Client: The target is ribonuclease P protein component 4 from Candidatus Woesearchaeota, possibly just one domain of it. Its site spans strands, neighbouring loops and part of a helix. The binder is a nanobody.

Target sequence: MLNKFKVRKEKLKKQARIDISNFMKLAKESFKDDKAKSNRCVRKARRLAMKHNIRLNSSIKKRFCKHCYSYLVPSENLRIRTREGKLVYYCLDCKKYMRFPIKKII

Starting nanobody: QVQLQESGGGLVQAGGSLRLSCAASGNIEGILIEGWYRQAPGKEREFVAGILLKNIDYADSVKGRFTISRDNAKNTVYLQMNSLKPEDTAVYYCAAVDIEIFYRYWGQGTQVTVSS

Consultant: Every structure and binding effect here is a computer prediction, with nothing measured. Numbering runs sequentially along each chain, without an antibody scheme.

Client: What do V97A and Y103F do in the binder's CDR3?

Consultant: Val97 grazes target Leu87, and Tyr103 rests on target Lys104 and Ile105. The pair is predicted to weaken binding. No reliable pose emerges, so I can't tell whether the smaller side chain or the missing hydroxyl matters.

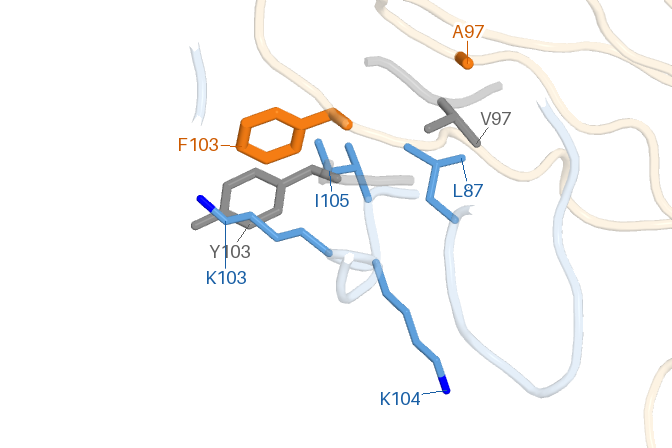
Y103F and V97A near target Leu87, Lys104 and Ile105, with old side chains gray, new ones orange and target residues blue. In every panel, a dashed line is a polar contact in that particular model; some don't hold up in repeat predictions, and the text doesn't count them.

Client: And E34D in CDR1 with D57K in CDR2?

Consultant: Glu34 hydrogen-bonds to target Thr82, while Asp57 brushes target Arg81. This variant is less likely to bind, by the model, and its placement is uncertain. Aspartate may fall short of the threonine, or lysine may repel the arginine.

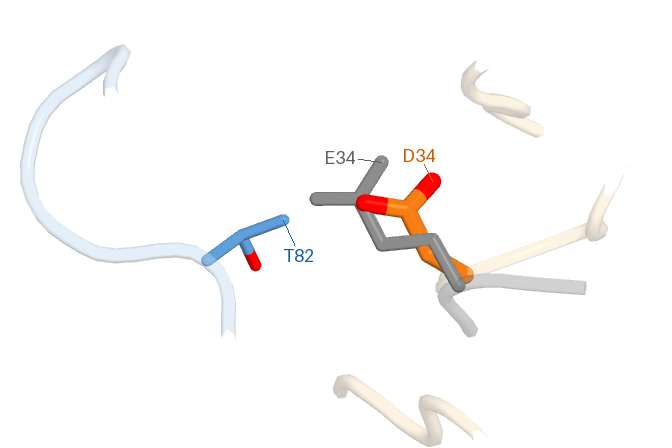
E34D beside target Thr82.

Client: How about I33L in CDR1 and N55D in CDR2?

Consultant: Ile33 has no lasting contact, and Asn55 lies against target Arg81. The modelled interaction gets stronger, making this the parent sequence. Leu33 still makes no steady contact, but Asp55 forms salt bridges with target Arg79 and Arg81. Binder Asp57 also pairs with Arg81, and Glu100 with target Lys62. Negative charge plausibly suits this basic strand, though neither swap is tested alone.

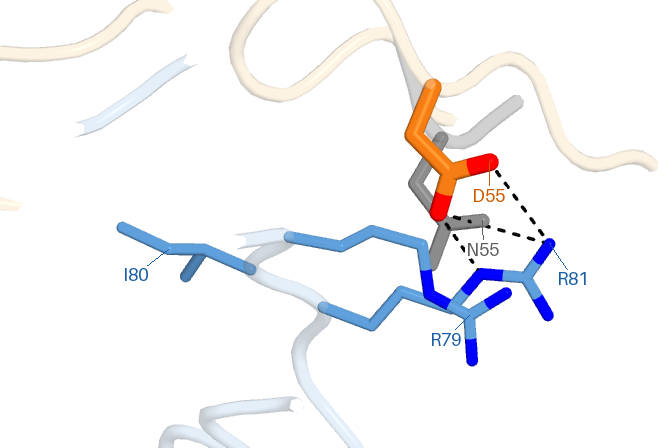
N55D with target Arg79, Ile80 and Arg81.

Client: What about I99L and R104M, both in CDR3?

Consultant: Ile99 touches target Ile80 and hydrogen-bonds through its backbone to target Lys62; binder Arg104 lies on target Ile102. Predicted binding weakens. Leu99 adds target Leu87, and Met104 makes backbone bonds with target Lys104 and Ile106. However, binder Leu53 leaves Ile80 and Glu100 loses its salt bridge to target Arg63, which may outweigh those gains.

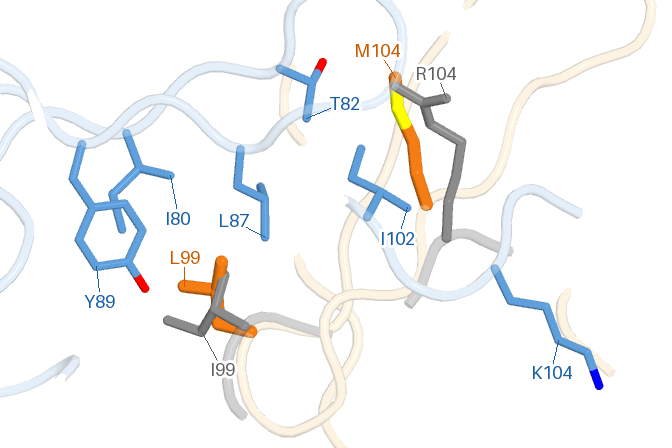
I99L and R104M among target Ile80, Leu87, Ile102 and Lys104.

Client: Suppose R104M comes with D57Q instead?

Consultant: Asp57 bridges to target Arg81 and Arg83, and Arg104 again touches target Ile102. These swaps are predicted to strengthen binding, and both join the parent sequence. Gln57 hydrogen-bonds to both arginines. Met104 and binder Trp106 pair backbones with the target's C-terminal strand, while binder Tyr105 meets target Ile106. Removing a positive charge may ease the approach to that lysine-rich strand.

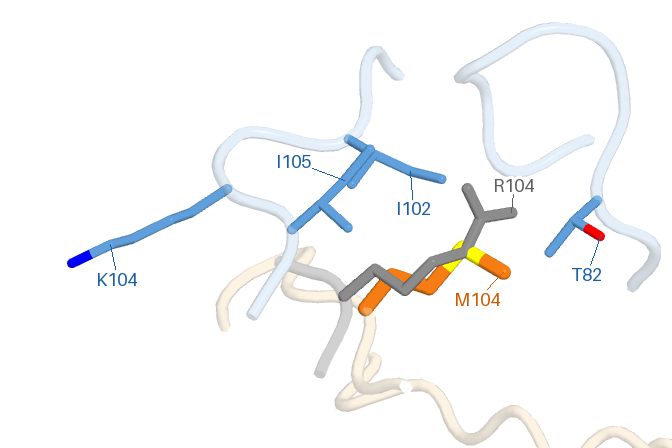
R104M alongside target Ile102, Lys104 and Ile105.

Client: What happens with L52F in CDR2 and Y105S in CDR3?

Consultant: Leu52 sits against target Ile80 and Arg81, and Tyr105 against target Ile106. The modelled interaction gets weaker. Phe52 trades Arg81 for target Pro74, Ser105 hardly reaches Ile106, and binder Glu34 loses target Thr82. Extra bulk at one spot and lost packing at the other could both contribute.

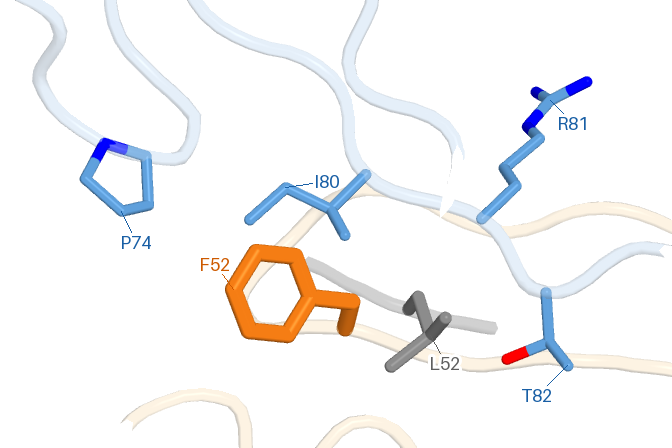
L52F near target Pro74, Ile80 and Arg81.

Client: And E100D with Y103L in CDR3?

Consultant: Glu100 forms salt bridges with target Lys62 and Arg63; Tyr103 covers target Lys103, Lys104 and Ile106. By the model, binding becomes much less likely. Asp100 keeps only its backbone bond to Lys62, Leu103 touches target Lys103 and Ile105, and binder Met104 loses its backbone pairing. The tyrosine ring may help hold the strands together.

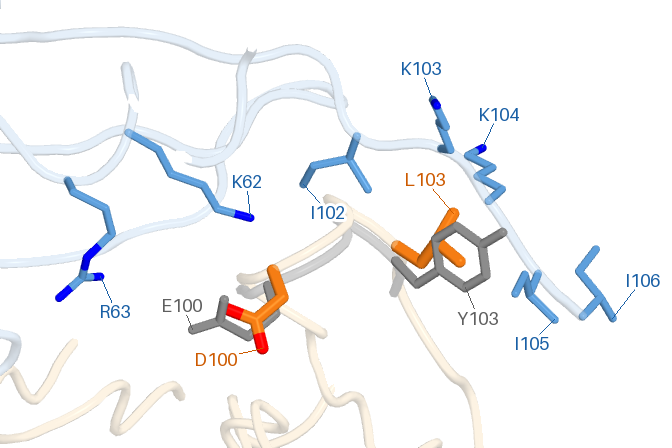
Y103L and E100D with target Lys62, Arg63 and Lys103 through Ile106.

Client: What of K54P in CDR2 plus V97L?

Consultant: Lys54 only skims target Ser75, and Val97 contacts target Leu87. Binding is predicted to weaken sharply, with no dependable pose. Proline might distort the loop, or leucine might crowd a space that fits valine.

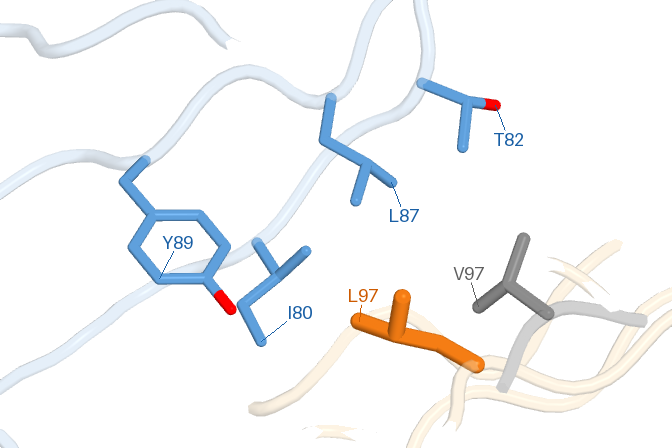
V97L near target Ile80, Leu87 and Tyr89.

Client: How do D55R and Y103R fare?

Consultant: Asp55 touches target Arg79 and pairs with Arg81, while Tyr103 lies along target Lys103, Lys104 and Ile106. The modelled interaction gets far weaker. The model cannot settle on a pose, but repulsion is a reasonable guess, since both swaps put positive charge beside basic target residues.

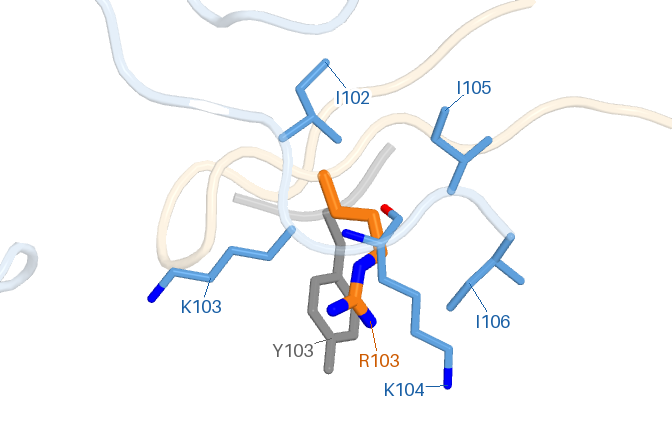
Y103R near target Lys103, Lys104 and Ile106, with the variant overlaid on the parent's pose.

Client: What about I99Q and F102Q in CDR3?

Consultant: Ile99 contacts target Pro74 and Ile80; Phe102 nestles among target Lys62, Leu87, Phe100 and Lys103. This variant is much less likely to bind, by the model. The glutamines add hydrogen bonds, including to target Tyr89 and Ser58, but give up Pro74, Ile80, Leu87 and Phe100. Polar bonds apparently cannot replace that hydrophobic packing.

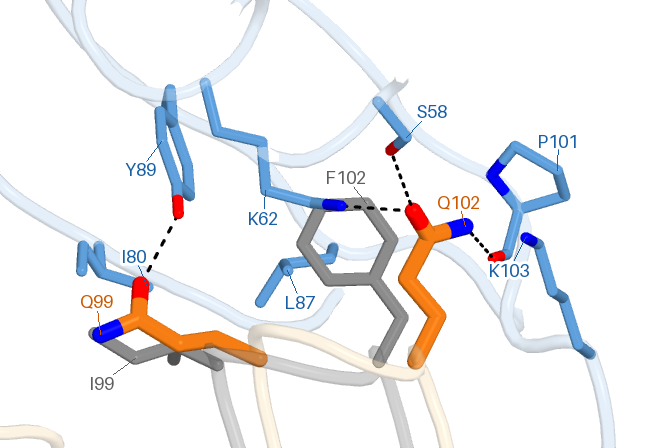
F102Q and I99Q among target Ser58, Lys62, Ile80, Leu87 and Tyr89.

Client: And D55Q with F102L?

Consultant: Asp55 holds its salt bridge to target Arg81, and Phe102 fills that same pocket. A large loss of binding is predicted. Gln55 merely touches target Arg79. Leu102 keeps target Leu87 and Phe100 but leaves Lys62, which also loses its salt bridge with binder Glu100. Either the charge or the ring may be missed.

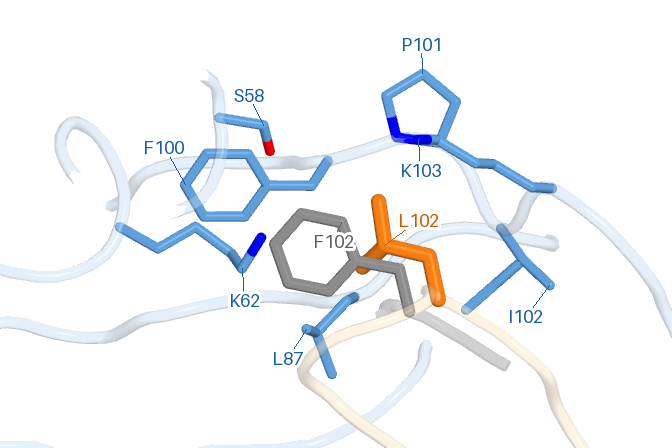
F102L beside target Lys62, Leu87, Phe100 and Lys103.

Client: What comes of L53I in CDR2 and E100F?

Consultant: Leu53 rests on target Pro74 and Ile80, and Glu100 pairs with target Lys62 and Arg63. The modelled interaction weakens greatly, leaving no trustworthy pose. Phenylalanine cannot form salt bridges, and isoleucine's earlier branching may fit poorly.

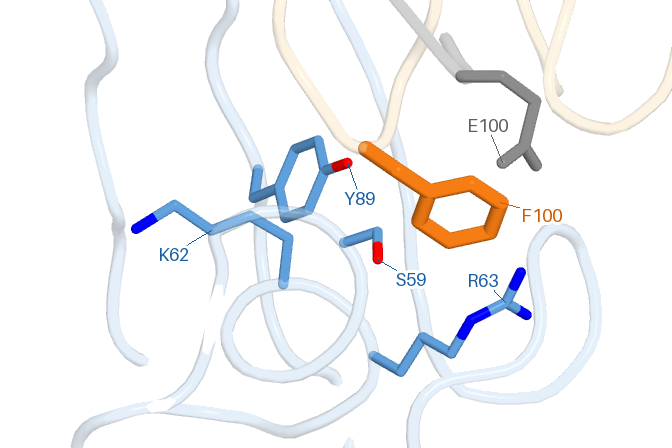
E100F near target Ser59, Lys62 and Arg63.

Client: What if L52F is paired with V97Y?

Consultant: Leu52 contacts target Ile80 and Arg81, and Val97 target Leu87. Together they are predicted to weaken binding considerably. Phe52 reaches target Pro74 and Arg79, and Tyr97 hydrogen-bonds to target Tyr89. Yet the binder shifts, with Glu34 losing target Thr82 and Leu53 losing Pro74. The two rings may be too bulky for the original fit.

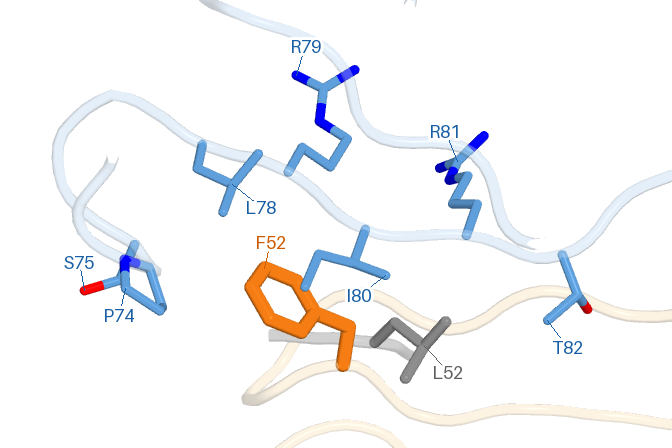
L52F with target Pro74, Arg79, Ile80 and Arg81.

Client: And L53M alongside E100D?

Consultant: Leu53 covers target Pro74 and Ile80, while Glu100 reaches target Lys62 and Arg63. Binding is far less likely, by the model, and the pose is unresolved. Both variants that replace Leu53 fare badly, hinting that its shape matters, but both also change Glu100.

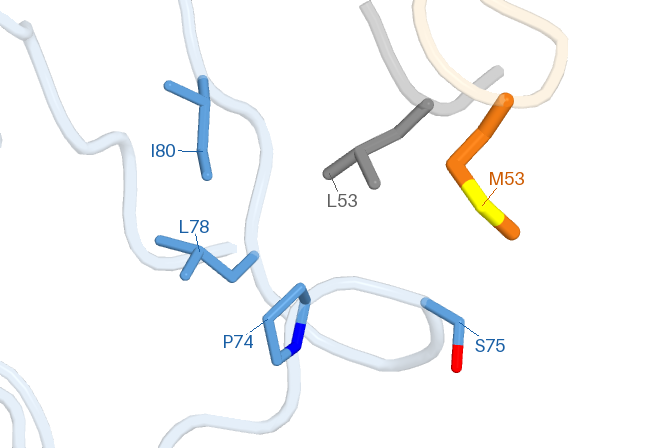
L53M near target Pro74, Ser75 and Ile80, with the variant superimposed on the parent's pose.

Client: How about L52I and D55E?

Consultant: Leu52 lies on target Ile80 and Arg81; Asp55 touches Arg79 and bridges to Arg81. The modelled interaction gets much weaker. Ile52 keeps the same partners and Glu55 bridges to both arginines, so the contacts don't explain this.

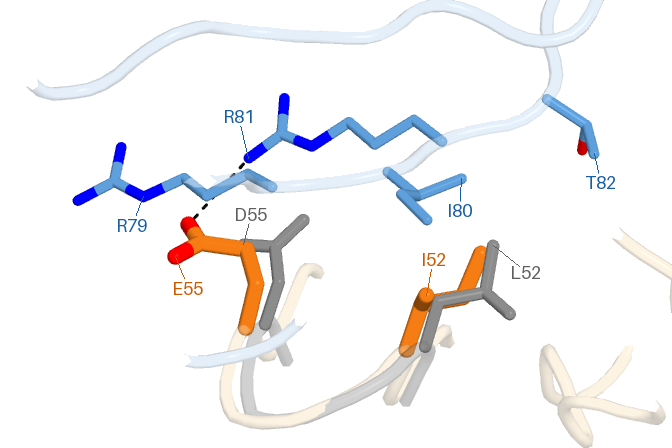
L52I and D55E against target Arg79, Ile80 and Arg81.

Client: What does E29P in CDR1 do with I99L?

Consultant: Glu29 has no steady partner; Ile99 touches target Pro74 and Ile80. The pair is predicted to strengthen binding and enters the parent sequence. Leu99 now contacts target Ile80 and Leu87. Pro29 makes no lasting contact, but binder Ile31 reaches Pro74 and Leu33 reaches Ile80, although Glu34 loses target Thr82. Proline may help shape CDR1. Since I99L also appears in a weaker variant, any benefit from it seems to depend on context.

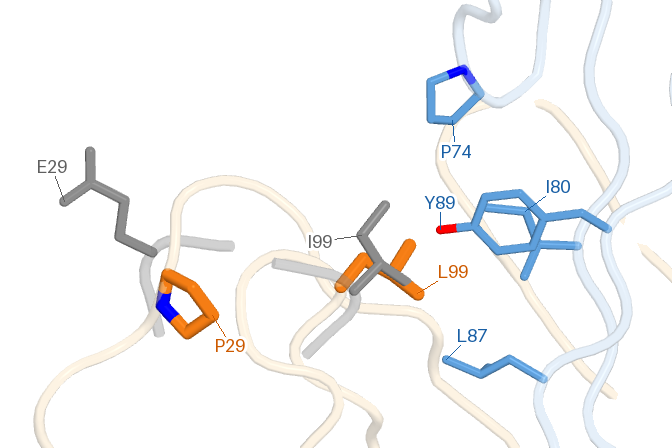
I99L and E29P, shown with target Pro74, Ile80 and Leu87.

Client: And Q57D with E100D?

Consultant: Gln57 hydrogen-bonds to target Arg81, and Glu100 now has only its backbone bond to target Lys62. Predicted binding is essentially unchanged, so the parent sequence stays. Asp57 bridges to target Arg81 and Arg83, and Asp100 keeps the backbone bond. Shortening Glu100 may cost little here because it has no salt bridges to lose.

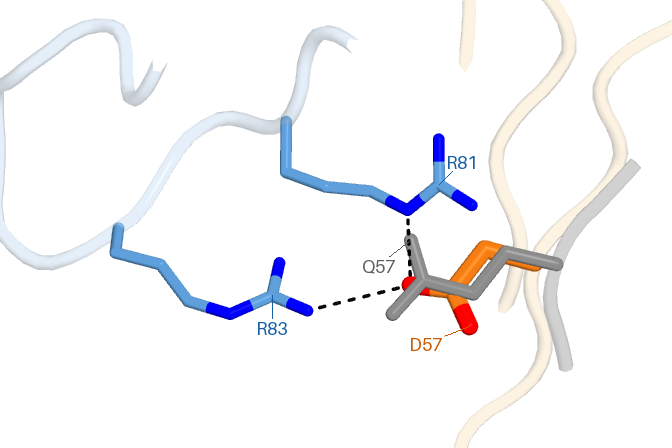
Q57D beside target Arg81 and Arg83.

Client: What about D55Q with M104L?

Consultant: Asp55 touches target Ser75 and bridges to Arg81. Met104 lies on target Ile102 and Ile105, pairing backbones with that strand. The modelled interaction gets weaker. Leu104 preserves those contacts, whereas Gln55 loses the salt bridge and hydrogen-bonds to the backbone of target Leu78. Binder Lys54 also loses its bridge to target Glu76. The missing charge is the likelier cause.

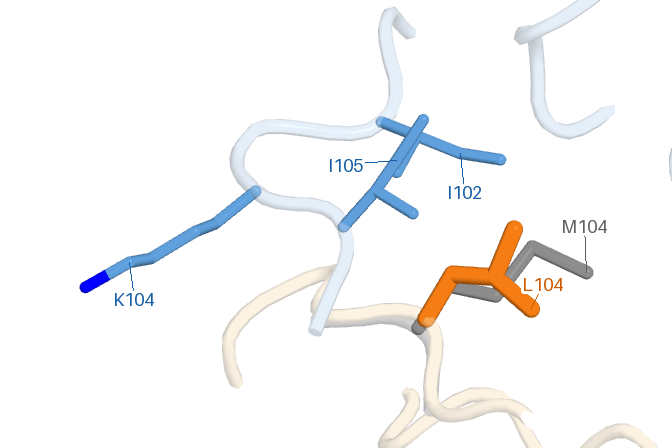
M104L with target Ile102, Lys104 and Ile105.

Client: Which design comes out best overall?

Consultant: The one carrying E29P, I33L, N55D, D57Q, I99L and R104M. It is far more likely to bind than the start, by the model, and its predicted interface is confident.

Final nanobody: QVQLQESGGGLVQAGGSLRLSCAASGNIPGILLEGWYRQAPGKEREFVAGILLKDIQYADSVKGRFTISRDNAKNTVYLQMNSLKPEDTAVYYCAAVDLEIFYMYWGQGTQVTVSS

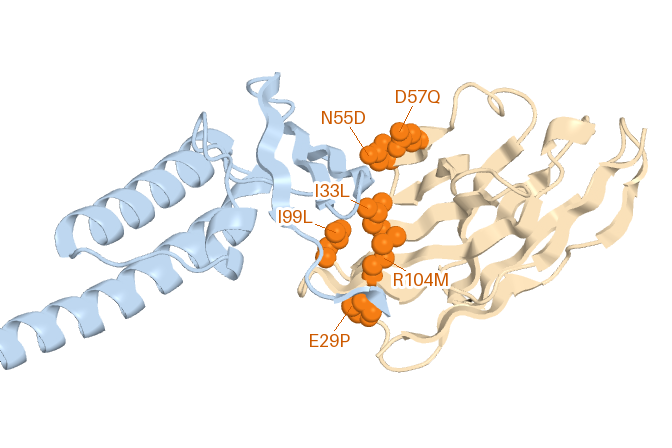
The whole final complex, with the target pale blue, the binder pale orange and side chains that differ from the start as orange spheres.

Client: So what does this target want from a binder?

Consultant: The predictions favor hydrophobic packing on target Pro74, Ile80, Leu87 and Phe100, supplied by binder Ile31, Leu33, Leu52, Leu53, Val97, Leu99 and Phe102. Along the target's C-terminal strand, they favor backbone pairing, with tyrosines at binder positions 103 and 105 and an uncharged side chain such as methionine at 104.

Facing target Arg81, they favor aspartate at binder position 55 and glutamine or aspartate at 57. Binder position 100 bonds to target Lys62 through its backbone, with glutamate the safer choice.

They disfavor new positive charges facing the target's arginines and lysines, aromatic bulk at binder positions 52 and 97, and polar residues at 99 and 102. Because every swap comes paired with another, each preference remains an inference.